Engineer: A methionine on one of the target's helices lies in the middle of the site, with lysines nearby. The target is a Single Cache domain-containing protein from Bdellovibrionales, possibly just one domain of it, and the binder is a helical minibinder of 65 residues.

Target sequence: MLSKMIVLFIFFASFVSAEELSTEKKKSLMEQVEKVKVWAIDKKIIDAVREENKKSKNNELTQDKWEKLSVLDPIVRDFEKNSAAELLKTHKTDSISEIFLNSADGKKVAFLAKTTNWSHKGKPKHEQPMKGNVWIGKVEVDESSGKTQIQVSVPVVDAGKNIGSLTVGFNVSELK

Starting binder: MQTFRFYFSLFLDLKREGDRKQARYVLDVMQREARAQRRNGSDFTPAENEEIRRMIEEAERLVSQ

Folding the sequences together gives this model.
């Protein structure tokens, strides 16, 4: 009796903690990907990425330095307040947990909030869009918030060339 | 790889629910993305590329029913 109760409780807890996307949430995410692709072709987005690509050799930031910057540091705040970031803020909905825009080297161009990584170079969410591919991530628990999230990334294209990537994270519970 | 598994999972759900129009739309998306990947390259292994091909072939077969 006791061993059966333990086994049932473990299976129940595992089942409850392992979420799968419903058909409706999958449809919503596919539709969101198409919207994000439209955001990525806006002139303000393309211009911001193009300008950052010109600057990349002069940027002294490293992952180590990035980790030490306060979210209140003017360097971090500038990424939240530039023209591209202001445009991206207009797209935020309750289902969107984050937005960030990467240059060709995966370095930040704009975001709604400071990212953990200064550069996403070598990460599939950046490398796949740099090849012209849409990337959809796994359903994951964001350990800092405890919320279940899924990320999508699309290319930023300028004159037929992939020059950067745009990533959007979605709160799974808020997908309709 | 996760991108194609995501789309194929959605396709199968819609097919099972009898939503033929949306299932066709998802297949069209899968085919578009696979064409883009073949043009652009990817980090997928030969085995992963074969899995993508088989998912699309199976979706094409199911839609024809």
């Amino acid at each position: 009796m006791l061993s059966k109760m333990i086994v049932l409780f473990i299976f129940f807890a595992s089942f409850v903690s392992a979420e799968e996307l419903s058909t409706e949430k999958k449809k919503s995410l596919m539709e969101q990907v198409e919207k994000v692709k439209v955001w990525a072709i806006d002139k303000k987005i393309i211009d911001a990425v193009r300008e950052e690509n010109k600057k990349s050799k002069n940027n002294e930031l490293t992952q180590d330095k990035w980790e030490k910057l306060s979210v209140l540091d003017p360097i971090v705040r500038d990424f939240e307040k530039n023209s591209a970031a202001e445009l991206l803020k207009t797209h935020k909905t309750d289902s969107i947990s984050e937005i960030f825009l990467n240059s060709a080297d995966g370095k930040k161009v704009a975001f709604l909030a400071k990212t953990t990584n200064w550069s996403h170079k070598g990460k599939p969410k950046h490398e796949q869009p740099m090849k012209g591919n849409v990337w959809i991530g796994k359903v994951e628990v964001d350990e800092s918030s405890g919320k279940t999230q899924i990320q999508v990334s699309v290319p930023v294209v300028d004159a037929g060339k992939n020059i950067g990537s745009l990533t959007v994270g979605f709160n799974v519970s808020e997908l309709k | 790889m996760q991108t194609f598994r995501f789309y194929f999972s959605l396709f199968l759900d819609l097919k099972r629910e009898g939503d033929r129009k949306q299932a066709r739309y998802v297949l069209d998306v899968m085919q578009r993305e696979a064409r883009a990947q073949r043009r652009n390259g990817s980090d997928f292994t030969p085995a992963e590329n074969e899995e993508i091909r088989r998912m699309i072939e199976e979706a094409e077969r199911l839609v024809s029913q």

How do they fit together?

Analyst: Every structure and change in binding here is a computed prediction, not a measurement. That methionine, target Met30, is surrounded by Tyr7 and Leu10 from the binder's first helix and Tyr25 and Val26 from its second. The first helix runs from target Lys138 and Ile136 to Lys26 and Thr23, while the second makes polar contacts with target Glu34, Lys37 and Lys131. Each round is compared with the template, meaning the best design so far.

Engineer: What does L14G do in the first helix?

Analyst: It is predicted to be damaging. Binder Leu14 rests against target Thr23 and Lys27, whereas glycine keeps no lasting contact, and binder Glu17 also stops packing against Thr23. Other binder residues gain contacts with Lys27 and Met30, but these apparently cannot offset the lost packing and glycine's tendency to loosen a helix.

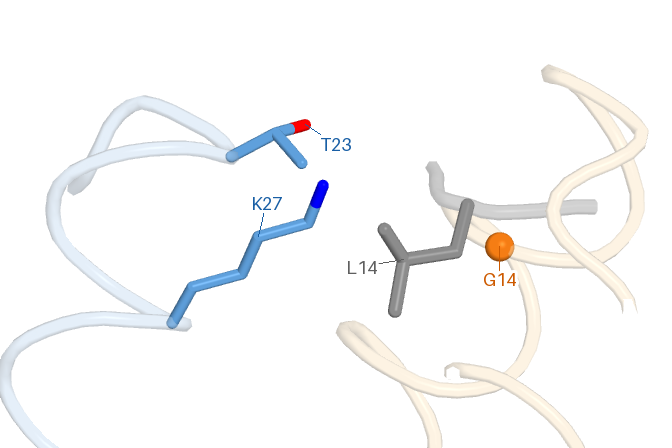
L14G beside target Thr23 and Lys27, with the old side chain in gray, the new one in orange and target residues in blue. These views use one predicted model apiece and draw its polar contacts as dashes; a bond that most other predictions lack is treated as absent in the text.

Engineer: What about I52V, in the third helix?

Analyst: Predicted binding is about the same. Neither isoleucine nor the shorter valine has a stable contact with the target, which probably explains the indifference. The template keeps Ile52.

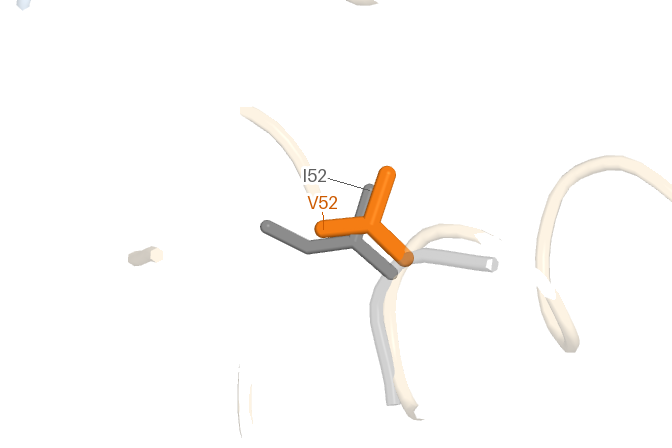
I52V, with no target residue near enough to be drawn.

Engineer: How does E33D fare in the second helix?

Analyst: It is predicted to be tolerated, with no gain. Binder Glu33 forms a salt bridge with target Lys37 and leans on Val134. Aspartate keeps the charge and the bridge but, being a carbon shorter, gives up Val134. The template is unchanged.

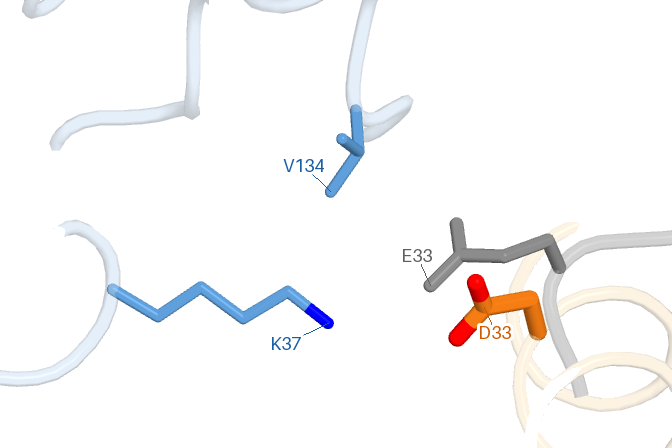
E33D with target Lys37 and Val134.

Engineer: And E33L, which removes the charge?

Analyst: Predicted binding again holds level. Leucine only grazes target Val134 and cannot pair with Lys37. Binder Arg32 also loses its salt bridge to target Glu34, while escaping the like charge of Lys37. Glu33 stays, though its bridge seems dispensable in this template.

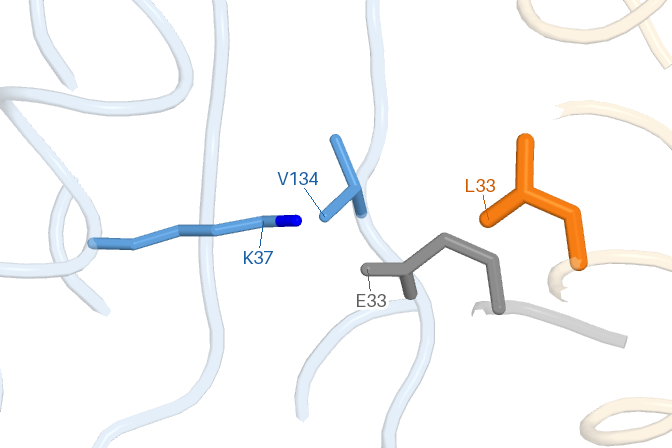
E33L with target Lys37 and Val134.

Engineer: Back in the first helix, what comes of Y7L?

Analyst: The variant is predicted to bind more weakly. Binder Tyr7 spans target Met30 and Ile136, linking a helix to a loop, but leucine reaches only Met30. The salt bridges from binder Arg32 and Glu33 disappear too. Despite some new contacts elsewhere, the ring's reach appears to matter.

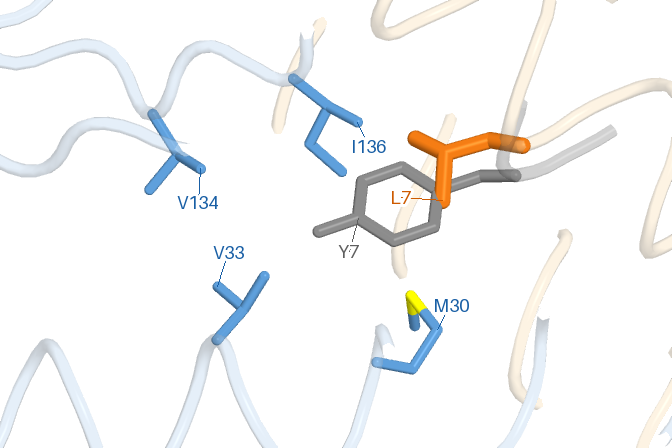
Y7L among target Met30, Val33, Val134 and Ile136.

Engineer: What happens with D13T, further along that helix?

Analyst: Predicted binding is far weaker. Binder Asp13 sits against target Thr23, hydrogen bonds to it and forms a salt bridge with Lys26. With threonine, the binder cannot be placed reliably, so there are no new contacts to interpret. A likely cause is the loss of a carboxylate that serves a hydroxyl and a positive charge together.

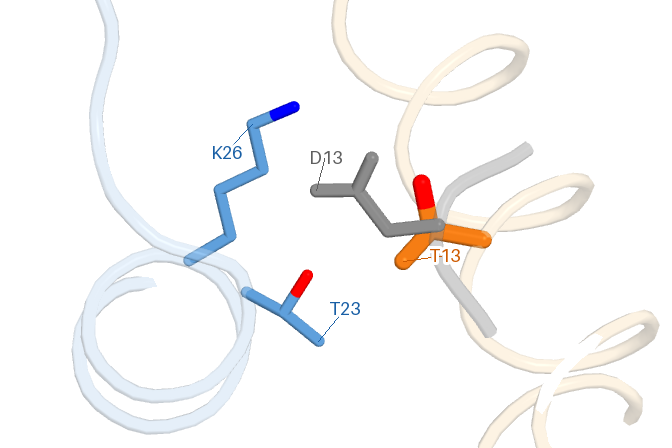
D13T with target Thr23 and Lys26.

Engineer: What if E33G takes that position's side chain away entirely?

Analyst: The predicted effect is neutral. Glycine just brushes target Asn133, and the Lys37 bridge is gone. Contacts shift elsewhere, perhaps in compensation: binder Glu17 trades target Thr23 for Lys27, and binder Tyr25 and Gln37 hydrogen bond to target Glu34 and Gln128, respectively. The mutation is not kept.

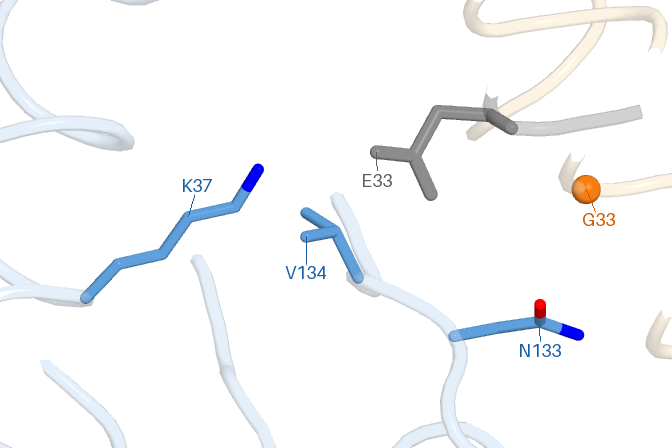
E33G near target Lys37, Asn133 and Val134.

Engineer: And a long, flexible side chain there, E33M?

Analyst: This too is predicted to be tolerated. Methionine finds no settled partner, binder Arg32 lets go of target Glu34, and binder Gln37 gains a hydrogen bond to target Asn133. The starting design, still the template, seems to depend little on position 33.

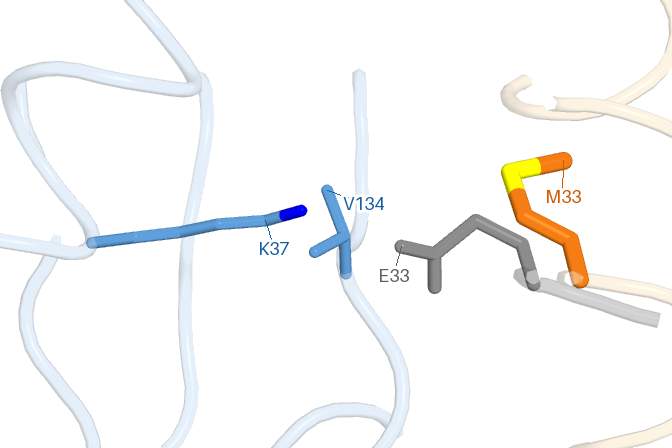
E33M with target Lys37 and Val134.

Engineer: How does F6R turn out in the first helix?

Analyst: It is predicted to be severely damaging. Binder Phe6 nestles against target Leu29, Ile136 and Lys26, while the arginine variant has no dependable placement. Presumably a positive charge is a poor replacement for an aromatic ring among hydrophobic side chains and beside a lysine.

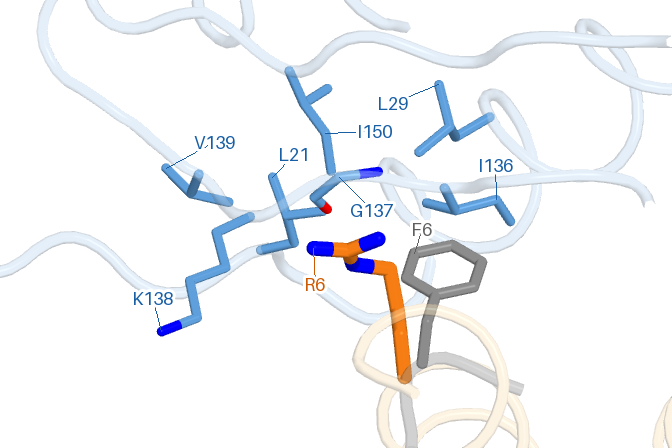
F6R laid onto the earlier design's pose, with target residues including Leu21, Leu29, Ile136 and Ile150.

Engineer: What does V29I do in the second helix?

Analyst: The variant is predicted to bind more tightly, and it becomes the template. Binder Val29 hardly reaches target Met30, whereas isoleucine packs against it. With no other contact changing, the extra carbon probably helps by closing a small hydrophobic gap beside the methionine.

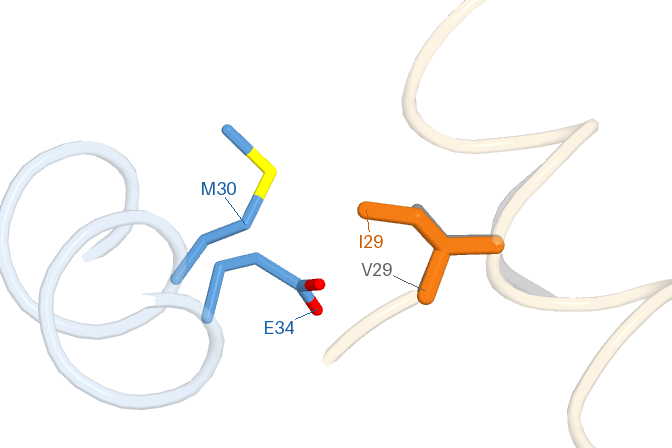
V29I beside target Met30 and Glu34.

Engineer: On that template, what about Q2A, near the binder's amino terminus?

Analyst: Predicted binding is weaker, so Gln2 stays. Here the glutamine only skims target Ile136 and Lys138, and alanine retains a faint touch on Ile136 alone. Reaching Lys138 may matter, but such light contacts do not really explain the drop.

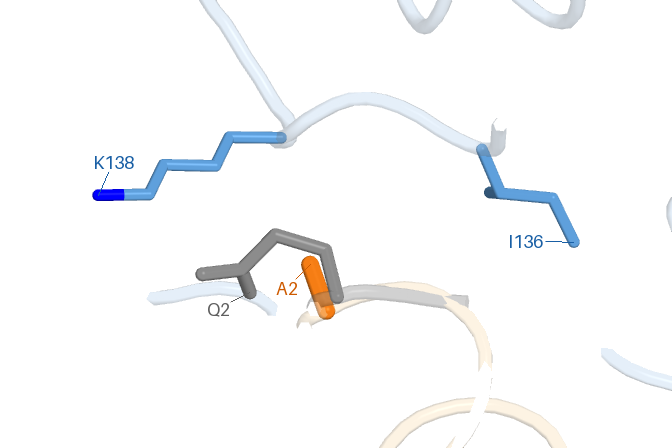
Q2A with target Ile136 and Lys138.

Engineer: And N40T, toward the end of the second helix?

Analyst: There is no real change in predicted binding. Like binder Asn40, threonine lies against target Lys131 and hydrogen bonds to its backbone. Either small polar side chain seems able to do the job, and the template keeps asparagine.

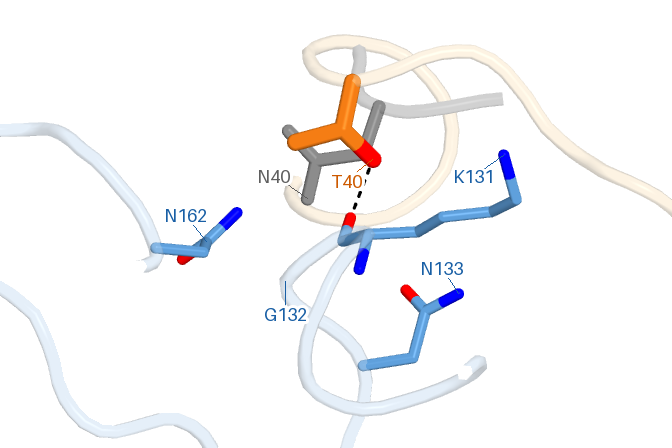
N40T near target Lys131, Gly132, Asn133 and Asn162.

Engineer: What does D13Y give?

Analyst: It is predicted to bind much more weakly. The binder adopts a different pose, with Tyr13 against target Glu34 in place of aspartate's bonds to Thr23 and Lys26. Both a small and a large uncharged replacement fare badly, which suggests that a hydroxyl cannot stand in for this carboxylate.

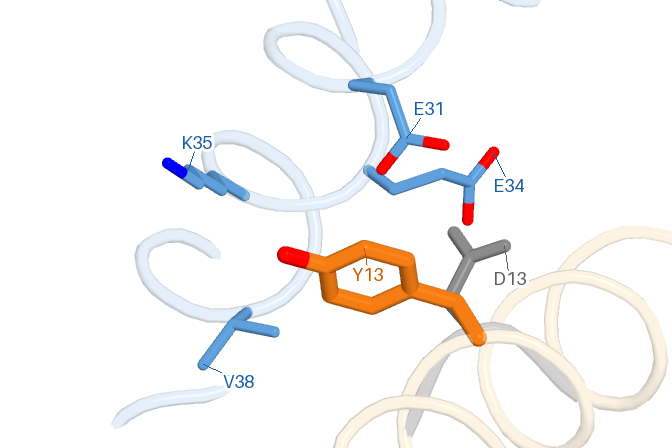
D13Y with the old binder laid onto the new pose, near target Glu31, Glu34, Lys35 and Val38.

Engineer: How does the round with A36I, in the second helix, go?

Analyst: The mutation is predicted to be advantageous and joins V29I in the template. Binder Ala36 has no persistent contact, but isoleucine settles onto target Gly132, where the lack of a side chain leaves the loop backbone accessible. Binder Glu33 also leaves target Lys37 and hydrogen bonds to Asn133 and the backbone of Val134. The gain may come from the packing, the new bonds or both.

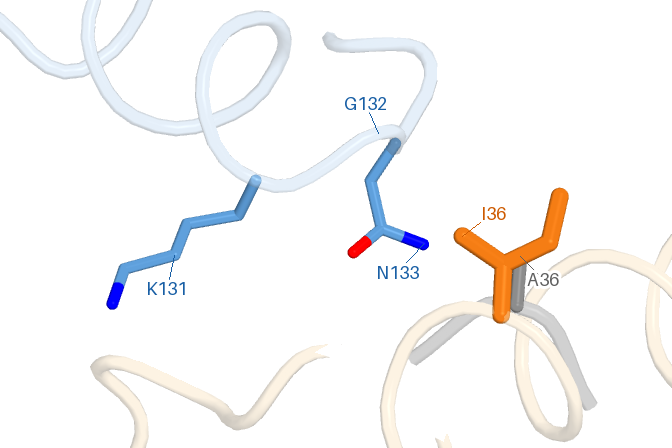
A36I beside target Lys131, Gly132 and Asn133.

Engineer: What about V26A, earlier in that helix?

Analyst: It is predicted to be tolerated, but is not carried forward. Binder Val26 presses against target Met30, which alanine scarcely reaches, and binder Asp43 picks up packing against target Lys131. The methionine's other neighbors may cover it well enough.

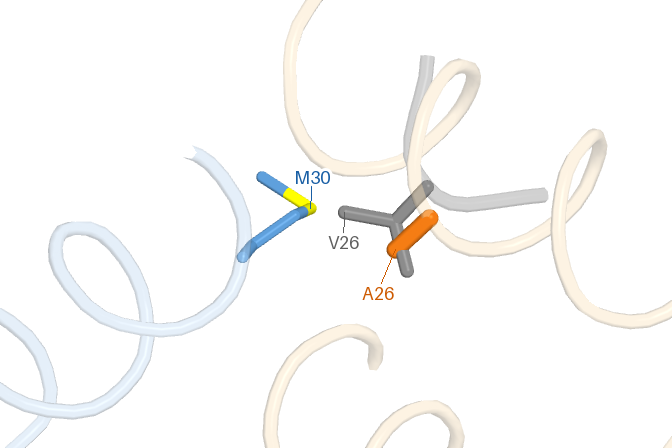
V26A with target Met30.

Engineer: And L10V, in the first helix?

Analyst: Predicted binding weakens. Binder Leu10 fits among target Lys26, Lys27 and Met30, but valine holds only Lys26. Binder Tyr7 also loses target Ile136, and binder Glu33 swings from target Asn133 back to Lys37. Leucine's length probably lets it meet both the methionine and the lysines' hydrocarbon stems, so the shorter valine fills the space less well.

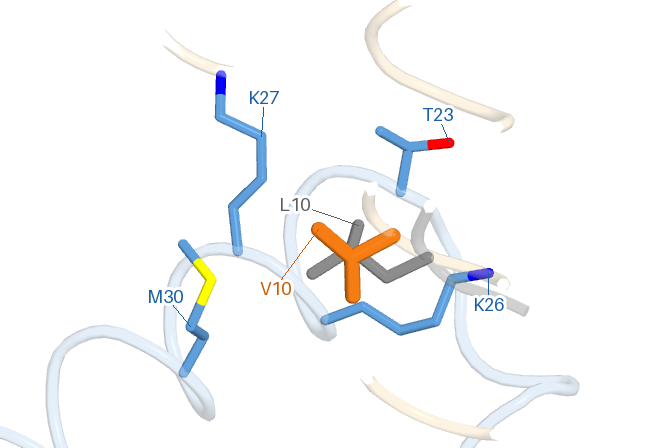
L10V among target Thr23, Lys26, Lys27 and Met30.

Engineer: What is the result of Q2Y?

Analyst: Predicted binding stays level, and so the template stands. Binder Gln2 now lies against target Gly137 and Lys138, and tyrosine preserves the Lys138 contact. Taken with alanine's result on the earlier template, this hints that reach matters more here than a particular chemical group.

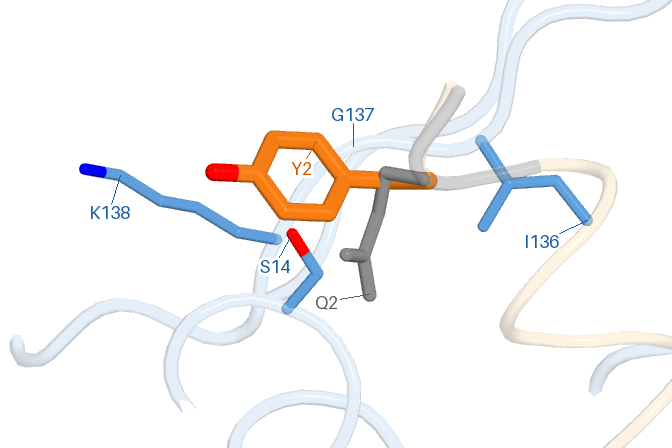
Q2Y with the old binder laid onto the new pose, near target Ser14, Ile136, Gly137 and Lys138.

Engineer: How does E33V fare on this template?

Analyst: It is predicted to be strongly damaging. Valine touches target Asn133 but loses Glu33's hydrogen bonds to Asn133 and Val134. Binder Thr3, Leu10 and Ile29 also lose their contacts with target Val134, Lys27 and Met30, respectively. The tolerated mutations at position 33 all precede V29I and A36I, so glutamate may matter only once it bonds to the loop. Valine's branching near the backbone could also disturb the helix, and these rounds cannot separate the explanations.

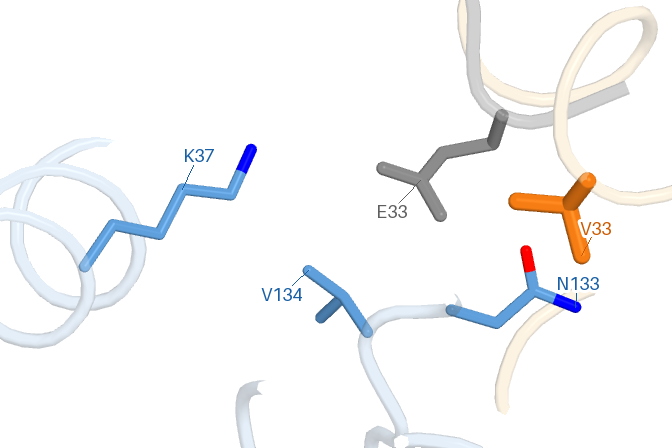
E33V near target Lys37, Asn133 and Val134.

Engineer: Which design is best overall?

Analyst: The one carrying V29I and A36I, whose predicted binding is far stronger than the starting design's, with a confidently modelled interface.

Final binder: MQTFRFYFSLFLDLKREGDRKQARYVLDIMQREARIQRRNGSDFTPAENEEIRRMIEEAERLVSQ

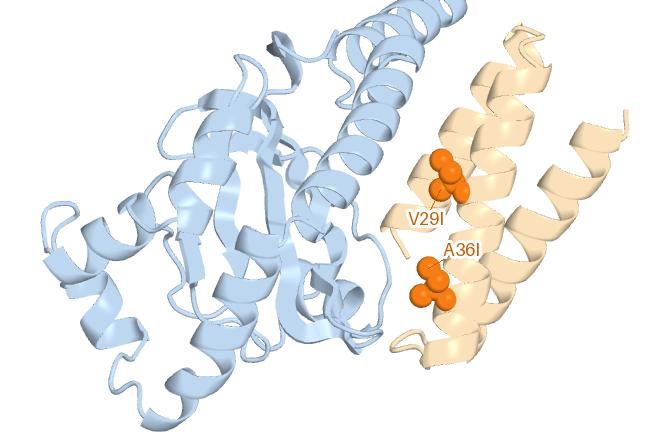
The whole final complex, with the target in pale blue, the binder in pale orange and the side chains changed by V29I and A36I as orange spheres.

Engineer: So what does this target want from a binder?

Analyst: The predictions favor hydrophobic cover across target Met30, Leu29 and Ile136. On the binder, that means aromatic rings at positions 6 and 7, leucine at 10 and isoleucine at 29. Beside this patch, they favor binder Asp13 paired with target Thr23 and Lys26, and binder Leu14 against target Lys27.

Along the target loop from Lys131 to Val134, they favor binder Ile36 over Gly132, Glu33 supplying hydrogen bonds once Ile36 is present, and a small polar residue at 40. Binder position 2 seems to need enough length to reach target Lys138, while 26 and 52 accept the smaller side chains tried.

The changes predicted to be worth avoiding are a positive charge at binder position 6, loss of the carboxylate at 13, shorter side chains at 2, 7, 10 or 14, and valine in place of a loop-bound Glu33. A position that looks free in one template may be important in another, so its contacts deserve a fresh look whenever a neighbor changes.